# A nanobody against an Xre-like antitoxin domain from Cellvibrio

The starting design was a nanobody (VHH) that sat across a loop and the neighbouring helix of its target, an antitoxin Xre-like helix-turn-helix domain-containing protein from Cellvibrio. All structures and binding effects described here were computed, and none were measured.

Target sequence: MSLLAATIKQQSSSAFTPEHARAALQWLHKMSGADYWNLAVEEQAELLGGIPKRTYHEWKRRALAGEAVELSRDTLERLSLLLGIAKALQIIAPAERAELAYRWFTTPNQNPVFQGLSPKDYAIARGSIEALYTVRRYYDAARG

Starting nanobody: EVQLVESGGGLVQAGGSLRLSCVASGISISGMTMAWYRQPPGNERDWVATIFRDTTRYADSVKGRFTVSRDNAKNTLYLQMNSLEPEDTATYYCWDMRRDIWGQGTLVTVSS

Predicted complex (target, then binder):
């Protein structure tokens, strides 16, 4: 069983371990690449609650080195929301246009709730965890 | 104390122009996402414009007529309103999106 699959299962049970935190950080690092969400380090840190840049670099270093990382409940909840958004987008993207699953998060969205911004930029601009719930709920509704 | 204070509203004839100002005190708006909203009489607040980093976005009803800008040295957000129409009549508010701080509003009345 992959550590990512265990992280997803743990998300539904509300108990997180440092190993699940490590896997989620590794996942976010991959998703931040140019072929996916193409997130700057600053944007990653903002999505996780405005984490100081130095602190976030240390978390990533430890996670990529295979070390366990302890994260706050707020940070874990934000990671869980980002995983859920990514999964919802993967479900709604047409099979022949799989790249849309990545672009929709970072492309300006015409729905008025996003105020002319992409869902990513809306979440960063608001800064609150409620903004991530708004994005998650939007994509959950889109998939039916 | 933290405040956003709008000014520059008033009575103007259709086709005219106004520039609204939103002066921030107690906080810096440099690099912050700021927005303008308006509330027509008897109606809900409507989004008008957003400034995010160096990018601006506009509601369709004002696109091409309104311009949002920021002067970091004066800690002031502006809304330049050209080719005003009677349906632009509203109280205009500025908003700091991250801090969830609203100004008190400035009334714009456009007569035909």
């Amino acid at each position: 069983m992959s550590l990512l699959a265990a992280t997803i299962k743990q998300q539904s049970s509300s108990a997180f371990t440092p190993e699940h935190a490590r896997a989620a950080l590794q996942w976010l690092h991959k998703m931040s690449g140019a072929d996916y969400w193409n997130l700057a380090v600053e944007e990653q840190a903002e999505l996780l609650g405005g984490i100081p840049k130095r602190t976030y670099h240390e978390w990533k270093r430890r996670a990529l080195a295979g070390e366990a990382v302890e994260l706050s409940r707020d940070t874990l909840e934000r990671l869980s929301l980002l995983l859920g958004i990514a999964k919802a987008l993967q479900i709604i993207a047409p099979a022949e246009r799989a790249e849309l699953a990545y672009r929709w998060f970072t492309t300006p969205n015409q729905n008025p709730v996003f105020q002319g911004l992409s869902p990513k930029d809306y979440a960063i601009a608001r800064g609150s965890i409620e903004a991530l719930y708004t994005v998650r709920r939007y994509y959950d509704a889109a998939r039916g | 104390e933290v405040q956003l204070v709008e000014s520059g509203g008033g009575l103007v004839q259709a086709g005219g122009s106004l520039r609204l100002s939103c002066v921030a005190s107690g906080i810096s708006i440099s690099g912050m996402t700021m927005a303008w909203y308006r509330q027509p009489p008897g109606n809900e607040r409507d989004w008008v414009a957003t400034i995010f980093r160096d990018t601006t976005r506009y509601a369709d009803s004002v696109k091409g007529r309104f311009t949002v800008s920021r002067d970091n040295a004066k800690n002031t957000l502006y809304l330049q309103m050209n080719s005003l129409e009677p349906e632009d009549t509203a109280t205009y508010y500025c908003w700091d999106m991250r801090r969830d701080i609203w100004g008190q509003g400035t009334l714009v009345t456009v007569s035909s």

Numbering runs sequentially along each chain, with no antibody scheme. The target's loop, Gln115 to Leu117, was held by the nanobody's framework residues Tyr37 and Trp47 and by Thr50 and Arg57 in CDR2. Phe52 of CDR2 reached from that loop to the helix spanning Asp121 to Arg126, which also met Thr33 of CDR1 and Trp95, Met97 and Arg98 of CDR3. The binder's Arg53 and Arg98 formed salt bridges with the target's Glu43 and Glu46, respectively.

Each mutant was built on the best design so far, the incumbent, and compared with it. All edits were in the nanobody.

## The Gln115 loop and the Arg126 helix

The first mutant, Thr33Ser/Thr50Gln, made the modelled interface deteriorate. Thr33 had rested against the target's Ala125, while Thr50 had hydrogen-bonded to the Gln115 backbone and touched Leu117. Serine lacks threonine's methyl group and glutamine places its polar atoms farther out, so either could have disturbed a close fit. The mutant could not be placed reliably on the target, and the starting design stayed.

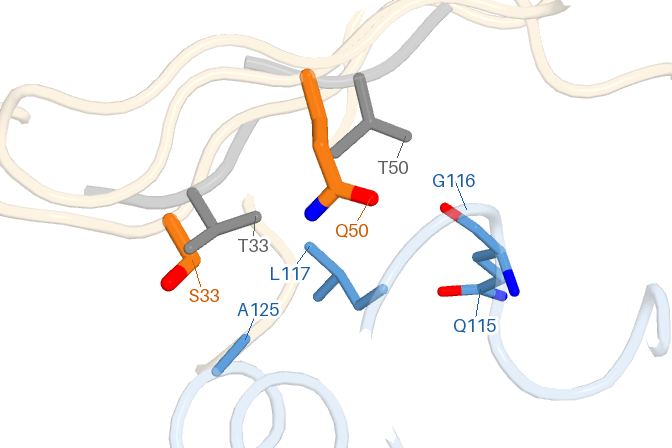
Thr33Ser and Thr50Gln beside the target's Gln115, Gly116, Leu117 and Ala125, with old side chains gray, new ones orange and target residues blue. The close-ups each come from a single predicted structure, whose polar contacts are dashed; the text follows the consensus of the predictions, so the two can differ.

With Trp95Glu/Arg98Lys, the modelled interface improved greatly. Trp95 had lain against the target's Arg126, and Glu95 formed a salt bridge with it instead. Lys98 kept the salt bridge to Glu46 and the backbone-to-backbone hydrogen bond with Ala125, trading arginine's bond to the Ile124 backbone for packing against Ala125 and Arg126. The new charge pair was an appealing explanation, but the edits came together and either could have contributed. This mutant became the incumbent.

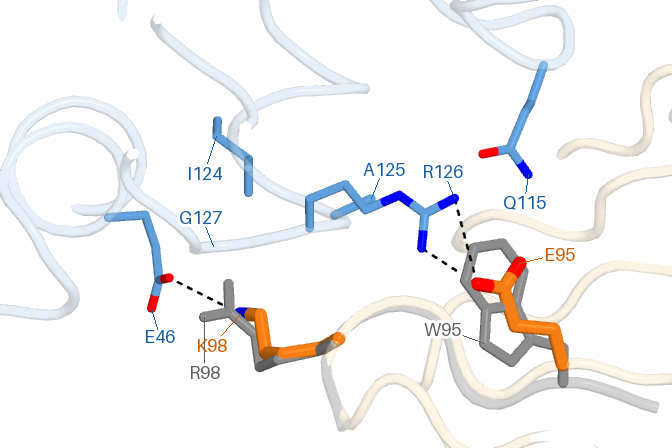
Trp95Glu and Arg98Lys with the target's Glu46, Gln115 and Ile124 to Gly127.

Glu95Arg caused a large deterioration in the modelled interface. Arg95 found a hydrogen bond to the target's Gln115, but the salt bridge was gone and a positive charge now sat close to Arg126. Replacing attraction with repulsion probably cost far more than the new bond returned, and Glu95 was kept.

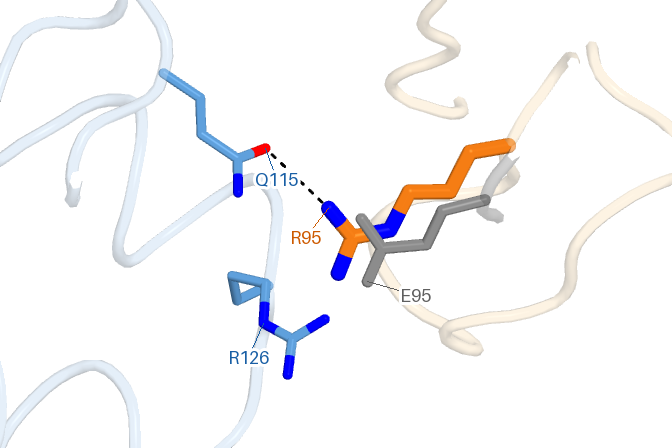
Glu95Arg near the target's Gln115 and Arg126.

The modelled interface also deteriorated sharply with Thr33Asn/Phe52Asn, which was discarded. Thr33 and Phe52 had both touched the target's Ala125, and the phenyl ring had also covered Leu117 and Asp121. No dependable binding pose emerged, so the new contacts were unknown. Polar amides were plausibly poor covers for the nonpolar leucine and alanine.

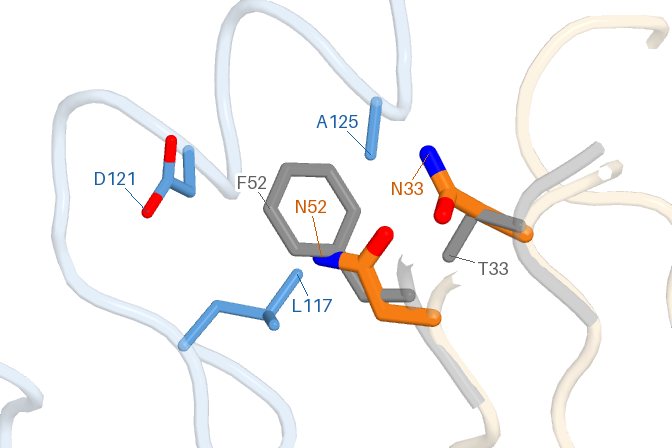
Thr33Asn and Phe52Asn with the target's Leu117, Asp121 and Ala125.

## CDR3 and the neighbouring CDR2 contacts

Lys98Asn/Asp100Thr led the modelled interface to deteriorate. Short, neutral Asn98 hydrogen-bonded to the target's Ala125 backbone but lost lysine's salt bridge to Glu46 and its packing on the helix. Position 100 only grazed Arg126 with either side chain. Elsewhere, the binder's Tyr37 gained a hydrogen bond to Arg126 while Met97's backbone lost one. The missing salt bridge was the likeliest cause, though it was not isolated, and the incumbent stood.

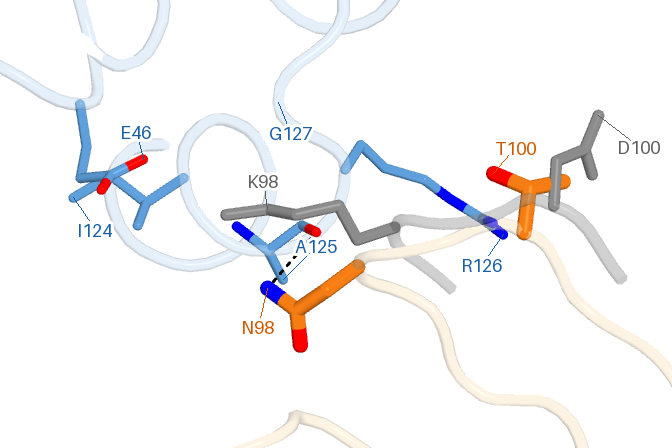
Lys98Asn and Asp100Thr beside the target's Glu46 and Ile124 to Gly127.

On its own, Thr50Pro brought a deterioration of the modelled interface. Proline still touched the target's Leu117 but, having no hydroxyl, could not replace threonine's bond to the Gln115 backbone. The binder's Phe52, Arg57 and Met97 each lost packing against the loop as well. New contacts with Glu43, Ile124 and Arg126 did not compensate, which suggested that Thr50 helped seat the loop. It was retained.

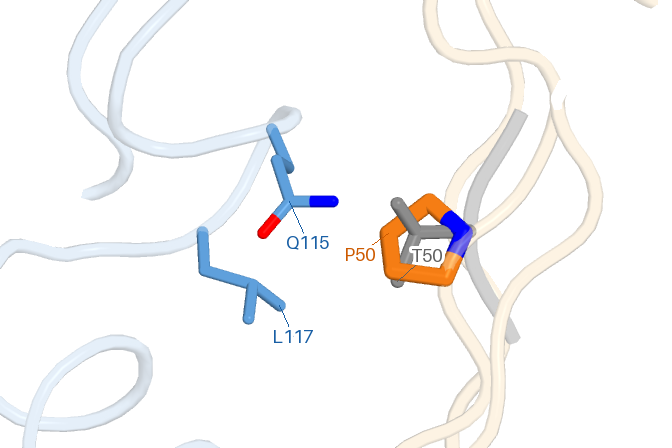
Thr50Pro against the target's Gln115 and Leu117.

Under Met97Gln/Asp100Gly, the modelled interface deteriorated badly, and the pair was dropped. Met97 had packed against the target's Gln115, Tyr122 and Arg126, with its backbone hydrogen-bonded to Arg126, whereas Asp100 had hardly reached the target. The mutant's placement was too uncertain to show contacts. Glutamine is about as long as methionine but polar, so it may have suited that packing role poorly.

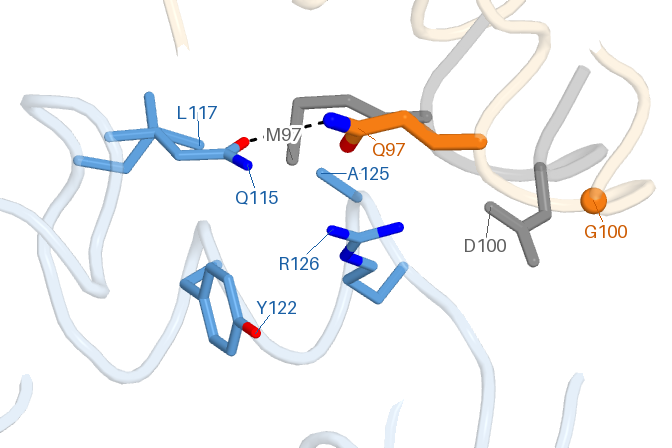
Met97Gln and Asp100Gly with the target's Gln115, Leu117, Tyr122, Ala125 and Arg126.

Arg53Met/Lys98Arg produced a steep deterioration of the modelled interface. In the incumbent, Arg53 only brushed the target's Glu43, and Met53 made no lasting contact. Arg98 kept the Glu46 salt bridge and regained its bond to the Ile124 backbone, but gave up lysine's packing on Ala125 and Arg126. That loss, or the removal of a positive charge near Glu43, might have mattered, although the contact changes looked modest for so large an effect. Neither edit was kept.

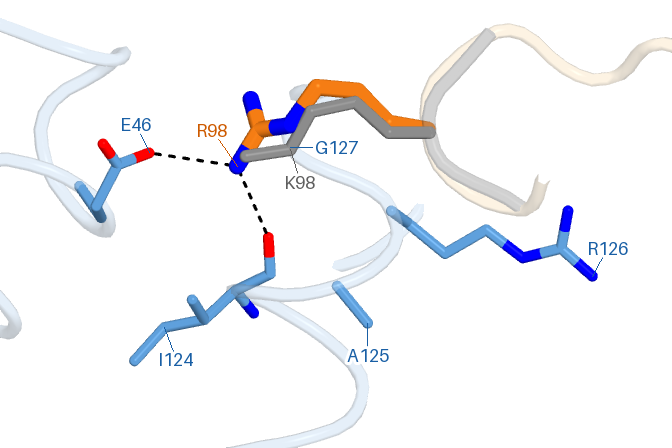
Lys98Arg with the target's Glu46 and Ile124 to Gly127.

Asp100Gly alone improved the modelled interface and gave a new incumbent. Asp100 had been at the fringe of the target's Arg126, and Gly100 made no persistent contact, so the contacts did not explain the gain. Glycine may have let CDR3 settle more comfortably. The result also pointed to Met97Gln as the damaging edit in the earlier pair.

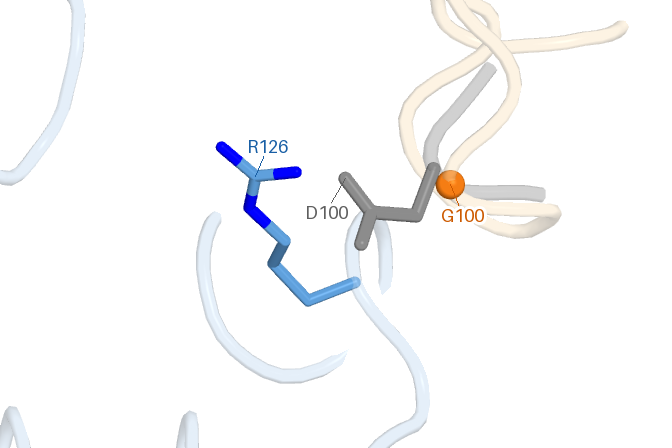
Asp100Gly near the target's Arg126.

The modelled interface deteriorated heavily with Thr50Arg/Met97Phe, leaving the incumbent in place. Thr50 had bonded to the target's loop backbone, and Met97 had fitted among Gln115, Tyr122 and Arg126. A long, charged arginine and a rigid ring could each have crowded these sites, but without a trustworthy pose this remained a guess.

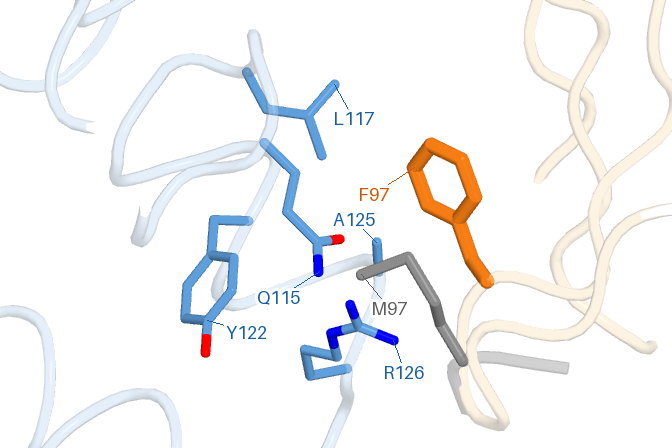
Met97Phe with the target's Gln115, Leu117, Tyr122, Ala125 and Arg126.

## Around Leu117 and along the helix

Phe52Met/Arg57Tyr improved the modelled interface, and both edits were carried forward. Met52 kept the ring's contacts with the target's Leu117 and Asp121 but touched Ile124 in place of Ala125. Tyr57 gave up arginine's hydrogen bond to the Gly116 backbone and lay against both Gly116 and Leu117. The binder's Met97 meanwhile exchanged its Gln115 contact for Ala125. Better nonpolar coverage of Leu117 and Ile124 was a reasonable explanation, though neither edit was tested alone.

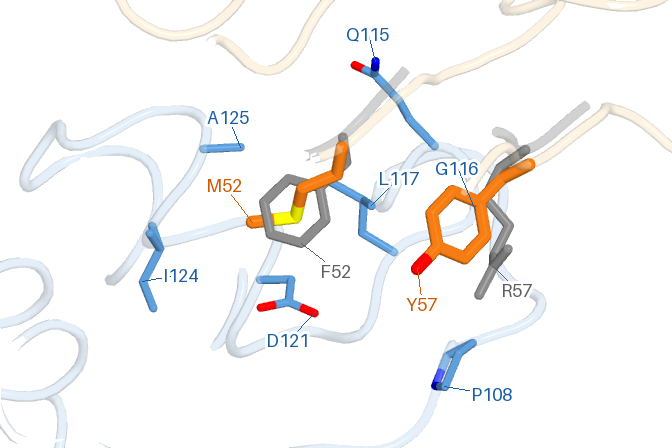
Phe52Met and Arg57Tyr with the target's Pro108, Gln115 to Leu117, Asp121, Ile124 and Ala125.

For Thr33Lys/Tyr57Thr, the modelled interface deteriorated markedly. Lys33 still touched the target's Ala125. Thr57 kept the Gly116 contact and gained a hydrogen bond to the Gln115 backbone, but no longer reached Leu117. The binder's Tyr37, Met97 and Lys98 also lost packing on Gln115, Tyr122 and Ala125, respectively. The missing ring or the longer, charged lysine could have loosened the fit, and the mutant was set aside.

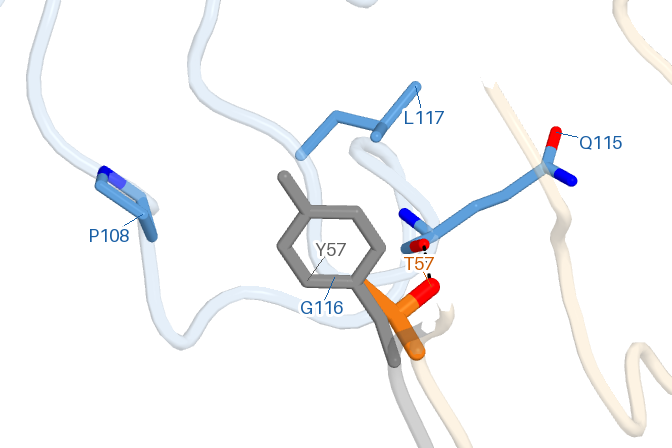
Tyr57Thr beside the target's Pro108 and Gln115 to Leu117.

Glu95Asp made the modelled interface deteriorate severely. Asp95 still formed the salt bridge with the target's Arg126, and the only contact lost was the binder's Lys98 packing on Ala125. That hardly accounted for the size of the drop. Aspartate is one methylene shorter, so it may have reached Arg126 only at some cost to the geometry of CDR3. Glutamate stayed.

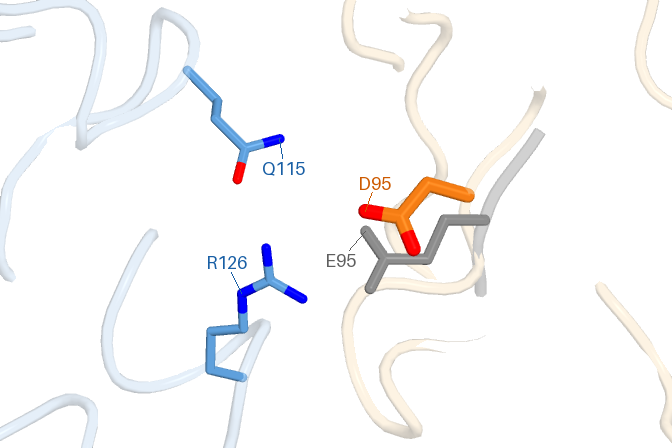
Glu95Asp with the target's Gln115 and Arg126.

A large deterioration of the modelled interface followed Met97Ala/Lys98Arg, which was not adopted. Ala97 preserved the backbone hydrogen bond to the target's Arg126 but lost methionine's packing against Tyr122, Ala125 and Arg126. Arg98 matched lysine's polar contacts, which by then included the Ile124 backbone, yet did not pack on Ala125. Both edits thus removed packing from the helix while the polar bonds survived, suggesting that those bonds were not enough.

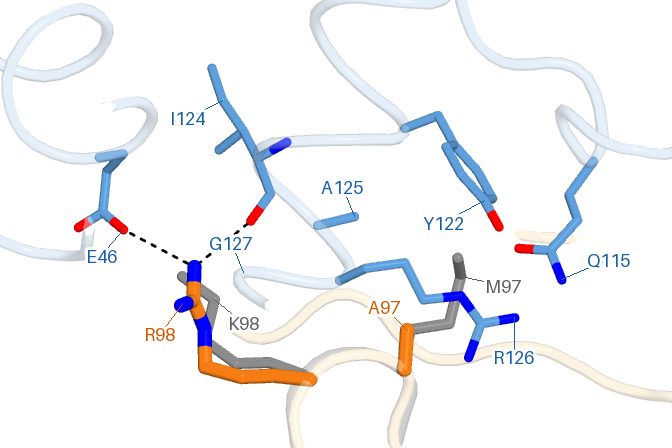
Met97Ala and Lys98Arg with the target's Glu46, Gln115, Tyr122 and Ile124 to Gly127.

## CDR1 and CDR2 at the loop and Asp121

Met52Glu caused the modelled interface to deteriorate strongly. Glu52 still touched the target's Leu117, but lost the packing on Asp121 and Ile124 and brought its negative charge close to Asp121. The binder's Met97 regained contact with Gln115, evidently too little to offset the likely repulsion and lost nonpolar cover. Met52 remained.

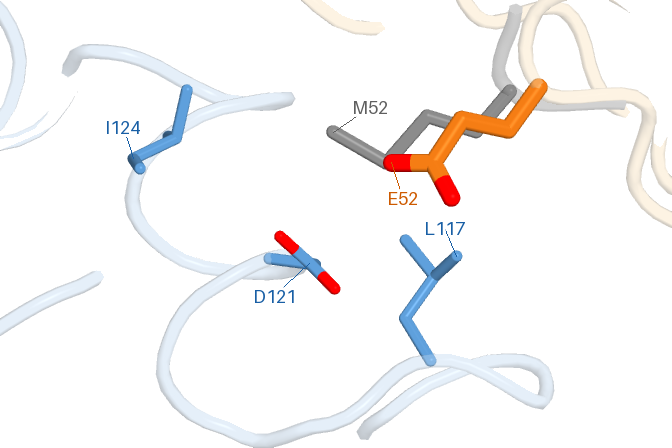
Met52Glu with the target's Leu117, Asp121 and Ile124.

With Thr33Leu/Tyr57His, the modelled interface deteriorated by a wide margin, and the incumbent held. Thr33 had sat on the target's Ala125 and Tyr57 on Gly116 and Leu117, but the mutant had no reliable pose to compare. Leucine may have been too bulky, or the smaller, more polar histidine ring may have covered the loop poorly.

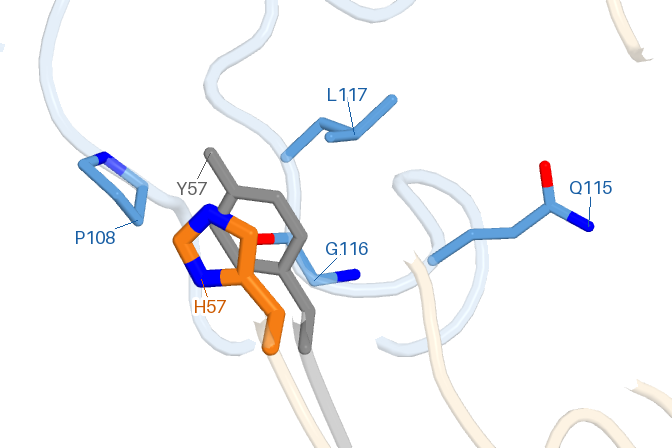
Tyr57His beside the target's Pro108 and Gln115 to Leu117.

Thr50Phe drove a major deterioration of the modelled interface and was not kept. Phe50 lost the hydrogen bond to the target's Gln115 backbone and spread over Leu117, Asp121, Ile124 and Ala125 as the nanobody shifted. The binder's Trp47 slid from Gln115 and Gly116 to Leu117, Tyr37 lost its bond to Arg126, and Met52 and Arg53 picked up Glu46. The ring apparently won its extra contacts by displacing a better arrangement.

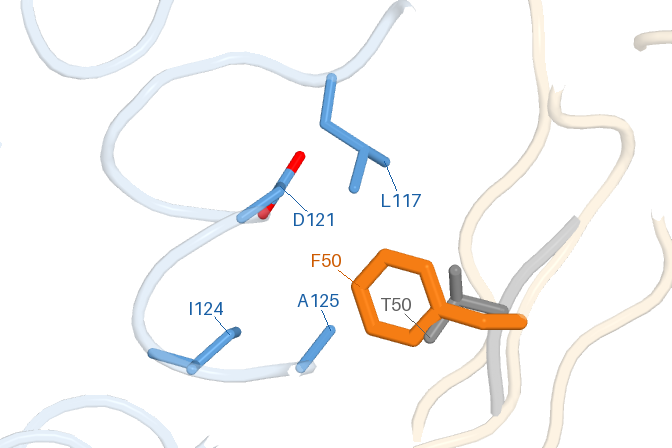
Thr50Phe with the target's Leu117, Asp121, Ile124 and Ala125, the old binder superimposed on the new pose.

## What the predictions favored at this site

The best design carried Phe52Met/Arg57Tyr/Trp95Glu/Arg98Lys/Asp100Gly. Its modelled interface was confidently predicted and much improved over the start.

Final nanobody: EVQLVESGGGLVQAGGSLRLSCVASGISISGMTMAWYRQPPGNERDWVATIMRDTTYYADSVKGRFTVSRDNAKNTLYLQMNSLEPEDTATYYCEDMKRGIWGQGTLVTVSS

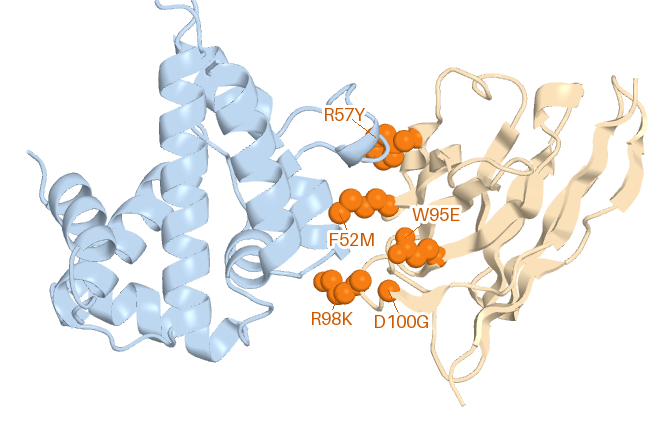
The whole final complex, with the target pale blue, the binder pale orange and side chains that differ from the start as orange spheres.

Along the target's helix, the predictions favored glutamate at binder position 95 opposite Arg126, methionine at 97 against Tyr122, Ala125 and Arg126, and lysine at 98 linking Glu46 with Ile124 and Ala125. Glycine was preferred to aspartate at 100, despite making no steady contact.

At the target's loop, they favored a small hydrogen-bonding threonine at 50, with the unedited Tyr37 and Trp47 holding Gln115. An uncharged, nonpolar side chain at 52 and tyrosine at 57 covered Leu117. Thr33 stayed against Ala125, although its replacements, like those at 57, 97 and 98, were only tested in pairs.

The changes to avoid, by these predictions, were like charges beside Arg126 or Asp121, a shorter acid at 95, bulk or proline at 50, and edits that stripped packing from Leu117 or the helix, even when the salt bridges remained.